The target is an AlpA family phage regulatory protein from Xanthobacter, or possibly one domain of it. The binder is an antibody Fv.

Target sequence: MPEEDSNAPTSNEPNLRFLRVEEVYQLVGIGRSFLDDLVREGDFPAPVYLSAKTRVWIEAEVLAWMRAKASSSRTRPPATHKVQRRRELA

Starting binder: VH: QVQLQESGGGLVQPRGSLKLSCAASGFNILITWLNWVRQAPGKGLEWVARINSPFNRYATYYADSVRDRFTISRDDSQSMLYLQMNNLKTEDTGIYYCVRLEILSDLEYWGQGTTLTVSS VL: DIQLTQSPSSLAVSAGEKVTMNCKSSQNLLYSSYLKNRLAWYRQKPGQSPKLLIYWVSNRASGVPDRFTGSGSGTDFTLTISSVQAEDLAVYYCKQRYSSWTFGGGTKLEIK

Predicted complex (target, then binder):
Amino acid sequence: MPEEDSNAPTSNEPNLRFLRVEEVYQLVGIGRSFLDDLVREGDFPAPVYLSAKTRVWIEAEVLAWMRAKASSSRTRPPATHKVQRRRELA
Amino acid sequence: QVQLQESGGGLVQPRGSLKLSCAASGFNILITWLNWVRQAPGKGLEWVARINSPFNRYATYYADSVRDRFTISRDDSQSMLYLQMNNLKTEDTGIYYCVRLEILSDLEYWGQGTTLTVSS
Amino acid sequence: DIQLTQSPSSLAVSAGEKVTMNCKSSQNLLYSSYLKNRLAWYRQKPGQSPKLLIYWVSNRASGVPDRFTGSGSGTDFTLTISSVQAEDLAVYYCKQRYSSWTFGGGTKLEIK
């Protein structure tokens, strides 16, 4: 006999979760100012505005963005403005 | 492999309309901006329009010289970029290039261009 | 609006000479959070589409010879060709890349 399915939702469906900005940069593993630049330039998923002052991100979109970058951006770009300070005279 | 091929250029009278197309494949659409850049005969390069990735809900941006006359769009299911051009002026004459940008890496790919001539 | 001014508008040199051309921005292009300016250089040979040479001020694109060097920061940027070859006959453009792109007016390089 086939097993009877329960009426409960399956555990493999994604739950909708909103992330605040603090949760986003912690999840992605980047600094706040870098995240702000990504959002400003359109290089990151757009937020959802719950009010004029409250913005959140959809976790699934952030994770999809992370997966897309991980699959294509494996070469480290060289730094362009590395400042070399001269050592102080002893 | 990234491939970009423009089409749809031609001769149009002033105040006419034309739609350019670019078949754009071989890239991850989620991290790609698509652009149009033009070059008038004997002149320099001029950015025309950009459409962002789905992550930005396909936000669009236009140069002031074409705002309200041109509409950029993309159909990722067909791997197509479009430029609808209305109320054309002789100043719009030039070669139009489709340009793909991968965000963060700033890797760029340019098409061969398609020529638009606007003359009476 | 960010405007890019290139100088000189044209120049002619002999093969093997060093060439320097400049791009000046009306606004500071440095994003400190990136530690990068998003300024690029292109070469357009006669009858061809533009080709990316340099991105992020100083990074050579794939297949670009090491005689091409980019430098600068903030508002002042430079493309240098250390030993010009006959094939370098072209117009060179700088471009800034943020929310909109702006190209400089170009520098035409002729080889004597």

The site spans helical residues, including Phe34, Asp37, Leu38, Glu61, Trp65 and Lys69, and loop residues, including Gly42 to Ala46. Heavy and light chain residues carry the prefixes H: and L:, target residues have none, and numbering is sequential along each chain. All structures and outcomes are model predictions, untested by experiment.

## Design 1

H:L104I in CDR-H3 is paired with L:N37A in CDR-L1. The starting binder has no reliable pose, so neither original residue has assignable contacts. The predicted result is no net effect on binding. The pose stays uncertain, and the start remains the running best.

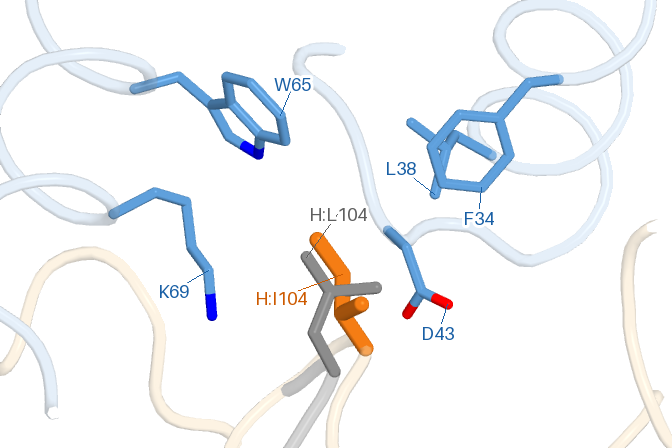
H:L104I near target Phe34, Leu38, Trp65 and Lys69, with the old side chain gray, the new one orange and target residues blue. The close-ups each come from a single predicted structure, whose polar contacts are dashed; the description keeps to bonds found in a majority of the models.

## Design 2

H:I31V shortens a CDR-H1 residue whose partners are undefined. This binder is predicted to stick about as well as the running best. No dependable pose emerges, and the substitution is dropped.

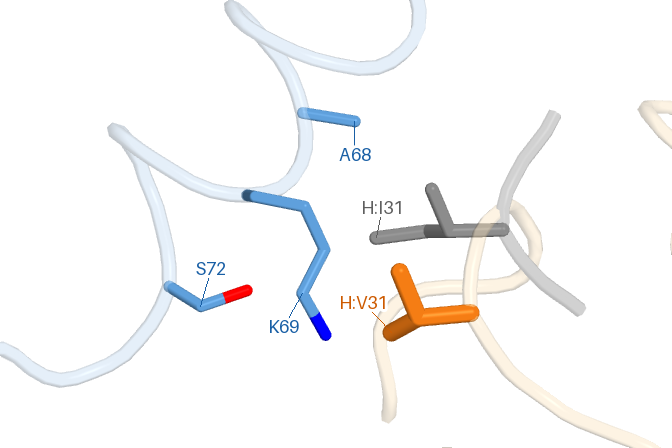
H:I31V beside target Ala68, Lys69 and Ser72.

## Design 3

L:V57L enlarges a CDR-L2 residue, also without known contacts. The computed call is no difference. The complex remains unresolved, and valine stays.

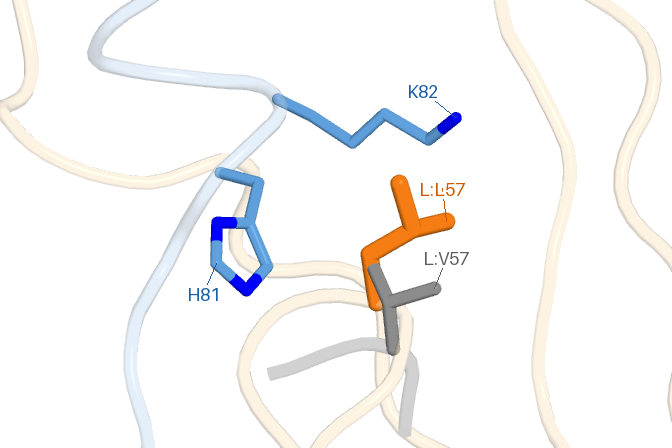
L:V57L with target His81 and Lys82.

## Design 4

L:Y34L replaces a CDR-L1 aromatic that cannot yet be placed against the target. The takeaway is that predicted binding holds steady. The docking is still uncertain, and tyrosine is retained.

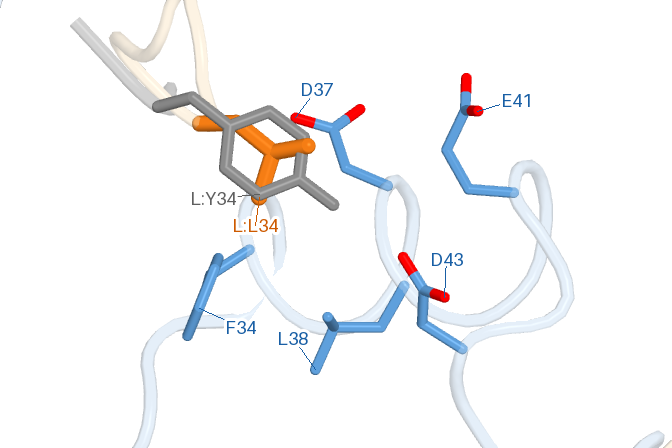
L:Y34L near target Phe34, Asp37, Leu38 and Glu41.

## Design 5

H:W33H exchanges a bulky CDR-H1 residue, with no defined contacts, for a smaller, more polar ring. What follows is a predicted enhancement of binding. A credible pose appears, with H:His33 hydrogen bonding to Asp43 and the Gly42 backbone. Histidine probably fits this polar loop more readily than tryptophan. This becomes the running best.

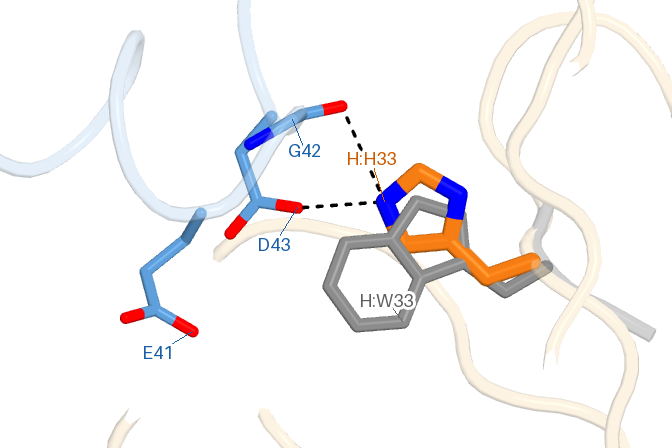
H:W33H beside target Glu41, Gly42 and Asp43.

## Design 6

H:N56L alters a CDR-H2 asparagine that rests against Gly42. The binder is predicted to hold the target less well than the running best, and the pose becomes unreliable. Leucine is similar in size but has no polar group to offer the loop backbone, a plausible cause. Asparagine stays.

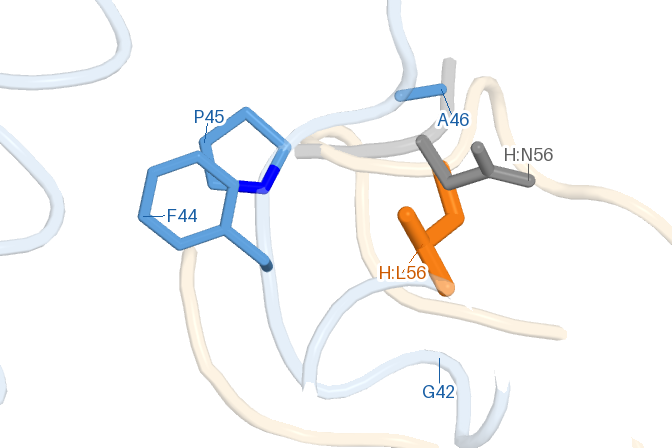
H:N56L with target Gly42, Phe44, Pro45 and Ala46.

## Design 7

H:N56R is combined with L:S33R in CDR-L1. The original residues lie against Gly42 and target Ser33, respectively. The modelled call is no difference in binding. In a shifted pose, H:Arg56 hydrogen bonds to the Val39 and Phe44 backbones and touches Gly42 and Ala46. L:Arg33 has no stable partner, while L:Leu35 gains contact with Phe34. Gains and losses may cancel, and neither substitution is kept.

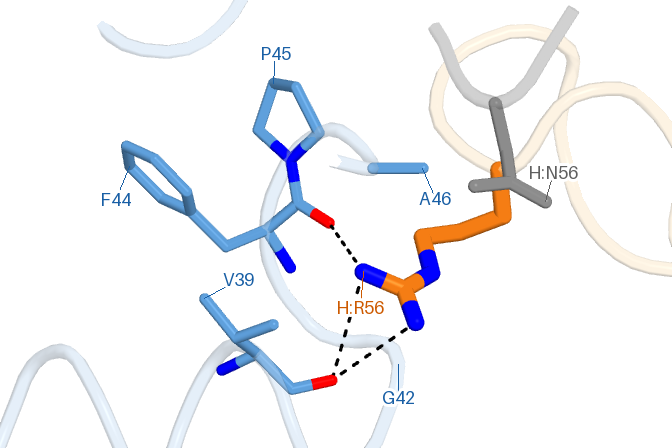
H:N56R among target Val39, Gly42, Phe44 and Ala46.

## Design 8

H:N56Y replaces the same neighbor of Gly42, and L:N59D changes a CDR-L2 residue with no persistent contact. Predicted binding deteriorates sharply, and no trustworthy pose remains. A rigid ring may crowd the loop, or the added acid may disfavor a site rich in carboxylates. The effects cannot be separated, and both substitutions are discarded.

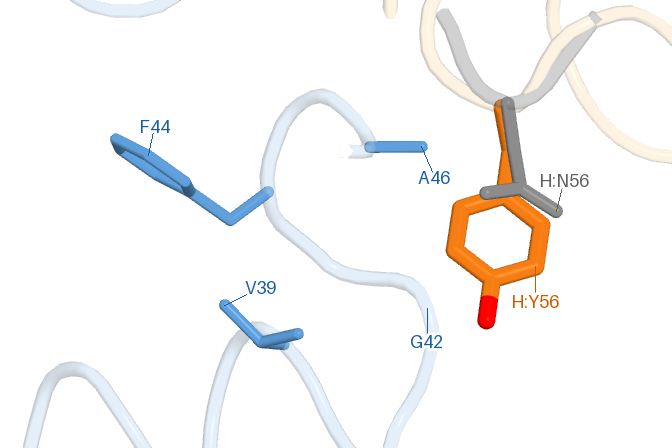
H:N56Y near target Val39, Gly42, Phe44 and Ala46.

## Design 9

H:F55D changes a CDR-H2 residue that packs against Pro45, Ala64, Trp65 and Ala68 and shares a main-chain hydrogen bond with Ala46. The predicted consequence is severe impairment of binding, with loss of a defined pose. Burying a charge in this largely nonpolar patch is probably costly. The running best is unchanged.

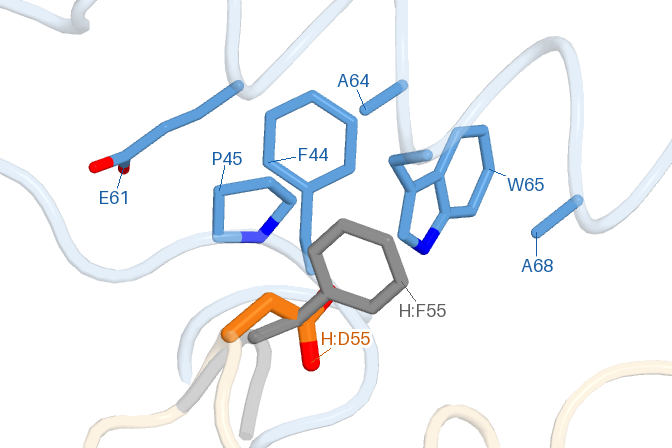
H:F55D laid onto the earlier design's pose, with target Pro45, Ala64, Trp65 and Ala68.

## Design 10

H:F55L puts an aliphatic side chain on the same patch of Pro45, Ala64, Trp65 and Ala68. This binder is predicted to stick far better than the running best, which it replaces. Leucine keeps the Ala46 backbone bond and most of the packing, trading Ala68 for Glu61. The contacts differ little for so large a gain, but a compact hydrophobe may seat more easily than a ring.

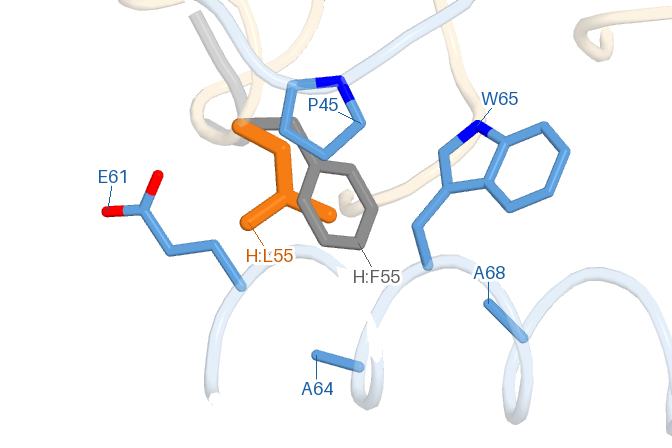
H:F55L against target Pro45, Glu61, Ala64, Trp65 and Ala68.

## Design 11

H:L55W enlarges the residue lying against Pro45, Glu61, Ala64 and Trp65, while L:Y98I replaces a CDR-L3 tyrosine that grazes Glu41. The computed call is much worse binding. Tryptophan keeps leucine's partners, and L:Ile98 has none that persist. The pose moves, separating H:Ile31 from Ala68 and Lys69 and breaking the bond between H:His33 and Asp43. Excess bulk may be responsible, although the light chain change could contribute. Neither is retained.

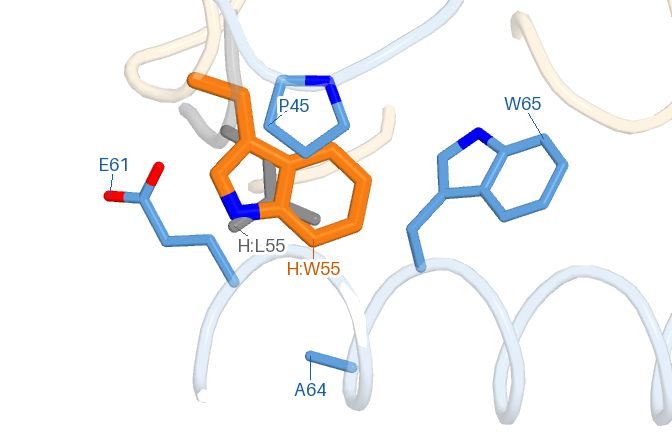
H:L55W against target Pro45, Glu61, Ala64 and Trp65.

## Design 12

H:I29S changes a CDR-H1 residue with no lasting target contact. Modelled binding holds steady. Serine also stays clear of the target. Elsewhere, the L:Ser33 backbone bonds to Asp37 and L:Tyr34 meets Leu38 and Glu41, without net benefit. The running best stands.

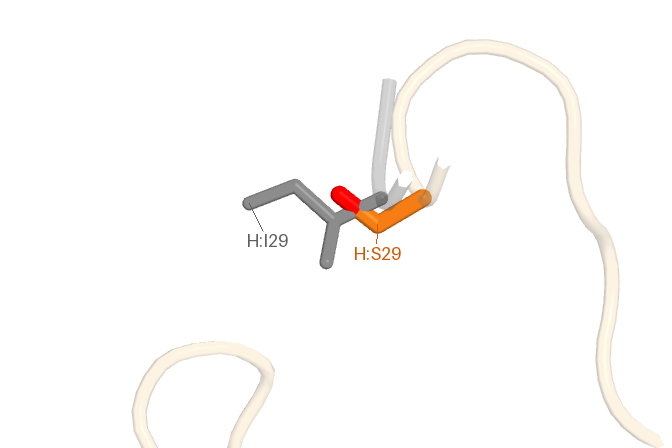
H:I29S, with no target residue close enough to draw.

## Design 13

H:L104S removes a CDR-H3 side chain that packs against Trp65 and Lys69. What follows is a predicted impairment of binding. Serine makes no stable contact, and the binder shifts, losing the H:His33 bond to Asp43 and the H:Glu102 salt bridge to Lys69. New contacts from L:Tyr31 to Arg40 and L:Arg38 to Glu41 do not compensate. Leucine likely serves as a hydrophobic anchor, and it stays.

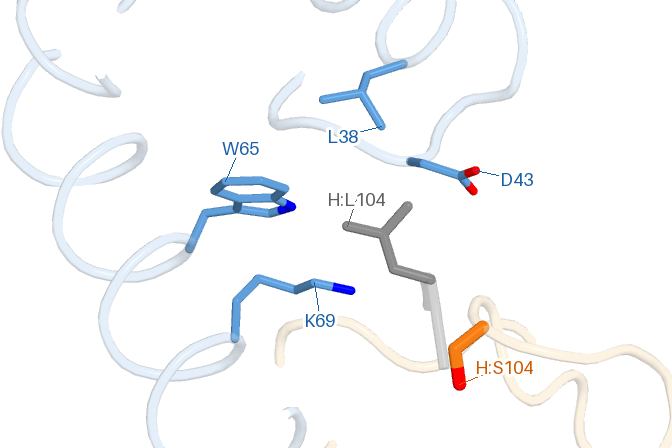
H:L104S near target Leu38, Asp43, Trp65 and Lys69.

## Design 14

H:I29S, again at a position away from the target, is paired with H:I103V in CDR-H3. H:Ile103 touches Asp43 and hydrogen bonds to Lys69 through its backbone. The binder is predicted to stick better than the running best. Valine preserves both interactions, and H:Asn56 gains a bond to the Gly42 backbone. Because H:I29S alone made no difference, the gain probably comes from the smaller valine or from the combination. Both are carried forward.

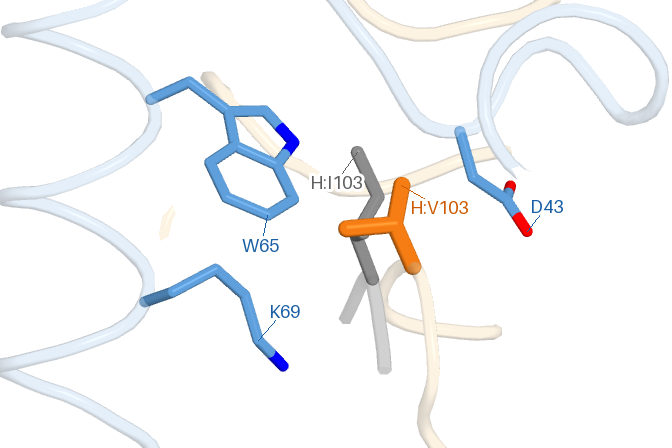
H:I103V with target Asp43, Trp65 and Lys69.

## Design 15

H:N56Q lengthens the side chain that now bonds to the Gly42 and Phe44 backbones. The predicted call is no difference in binding. Glutamine keeps both bonds and adds packing on Phe44. As the pose adjusts, H:Leu104 engages Asp43 in place of H:His33 and H:Val103, and H:Arg57 leaves Ala46. The conserved amide probably explains the tolerance. Asparagine is retained.

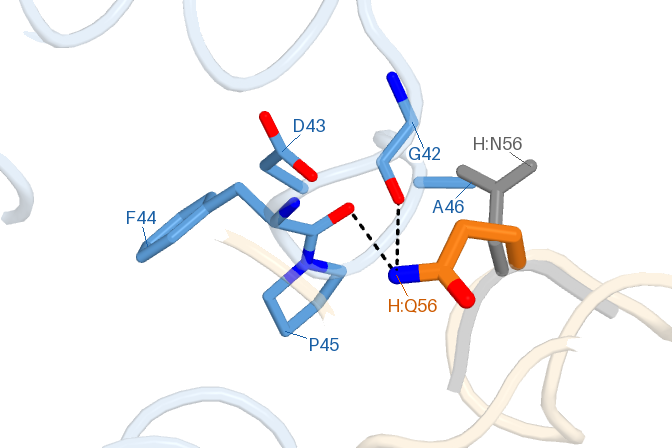
H:N56Q beside target Gly42, Asp43, Phe44 and Pro45.

## Design 16

L:S33A removes a hydroxyl from a residue that touches target Ser33 and bonds to Asp37 through both side chain and backbone. Predicted binding deteriorates greatly. Alanine keeps the backbone bond and meets Phe34, but the binder moves. L:Trp56 reaches Pro78, while H:Asn56 loses its Gly42 bond, H:Arg57 leaves Ala46 and H:Leu104 leaves Phe34. The hydroxyl may help hold the present pose, although the arginine in design 7 was tolerated in an earlier, doubly substituted binder. Serine stays.

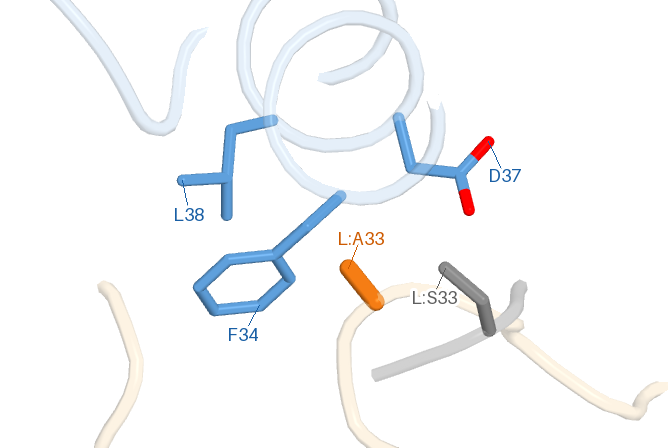
L:S33A with target Phe34, Asp37 and Leu38, the old binder laid onto the new pose.

## Design 17

H:P54K replaces a CDR-H2 proline that has no consistent target contact. The predicted effect is enhanced binding. The pose shifts, but lysine finds no steady partner either, so direct contacts do not explain the gain. Removing proline may free the loop carrying H:Leu55 and H:Asn56, or the charge may complement the acidic site. This becomes the running best.

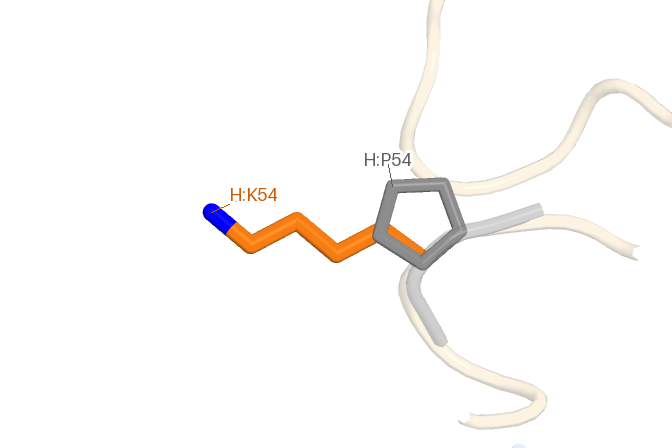
H:P54K, with no target residue near enough to show.

## Design 18

H:N56W replaces the asparagine bonded to the Gly42 and Phe44 backbones, and L:Y31R changes a CDR-L1 tyrosine that brushes Asp37, Arg40 and Glu41. The binder is predicted to stick far worse than the running best. Tryptophan keeps both bonds and spreads across Gly42 to Pro45, while L:Arg31 only skims Glu41. The displaced binder gains contacts with Ala46 and Ala68, but H:His33 loses both hydrogen bonds and H:Leu55 leaves Ala64. Crowding by the ring is plausible but cannot be separated from the arginine's effect. Both are dropped.

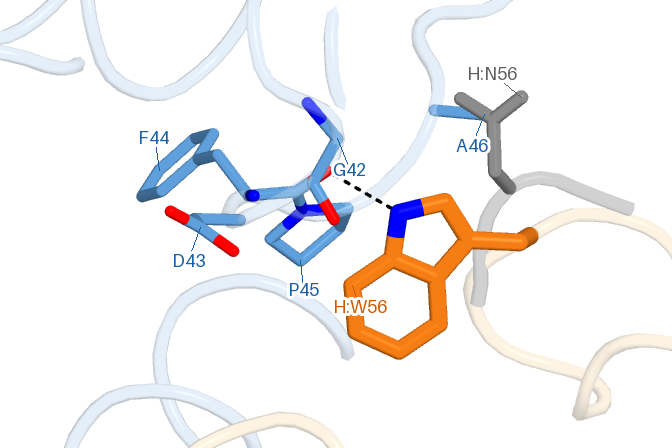
H:N56W against target Gly42, Asp43, Phe44 and Pro45.

## The resulting interface

Design 17 is the best overall, carrying H:I29S, H:W33H, H:P54K, H:F55L and H:I103V. It has a confidently modelled interface and is predicted to bind far better than the start.

Final binder: VH: QVQLQESGGGLVQPRGSLKLSCAASGFNSLITHLNWVRQAPGKGLEWVARINSKLNRYATYYADSVRDRFTISRDDSQSMLYLQMNNLKTEDTGIYYCVRLEVLSDLEYWGQGTTLTVSS VL: DIQLTQSPSSLAVSAGEKVTMNCKSSQNLLYSSYLKNRLAWYRQKPGQSPKLLIYWVSNRASGVPDRFTGSGSGTDFTLTISSVQAEDLAVYYCKQRYSSWTFGGGTKLEIK

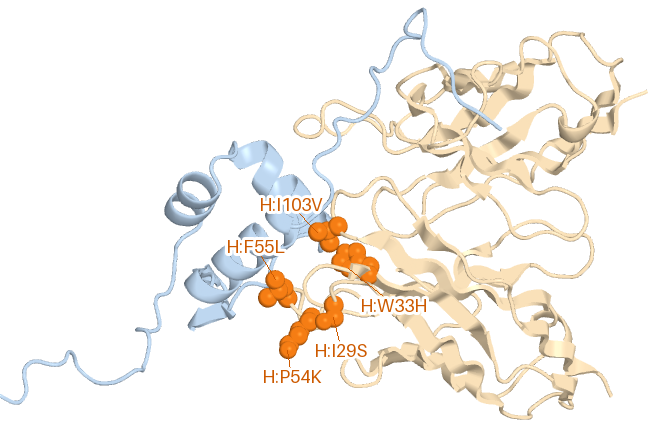
The whole final complex, with the target pale blue, the binder pale orange and side chains that differ from the start as orange spheres.

The predictions favor aliphatic side chains around Trp65. H:Leu55 covers Pro45, Glu61, Ala64 and Trp65, H:Leu104 spans Phe34, Leu38, Trp65 and Lys69, and H:Ile31 meets Trp65, Ala68 and Lys69. L:Tyr34 adds packing on Phe34, Asp37 and Leu38.

Along the Gly42 to Phe44 loop, they favor modestly sized hydrogen bonding groups: histidine at H:33 and an amide at H:56. Serine at L:33 secures Asp37. Salt bridges join H:Arg57 to Glu61, H:Glu102 to Lys69 and L:Arg38 to Asp43, although these binder residues were never varied. Valine at H:103 and lysine at H:54 also feature in the favored design, for less certain reasons.

The predictions disfavor aspartate at H:55, leucine at H:56, serine at H:104 and alanine at L:33. Large aromatics at H:55 and H:56 also appear best avoided, though the evidence at H:56, and for tryptophan at H:55, comes from paired substitutions.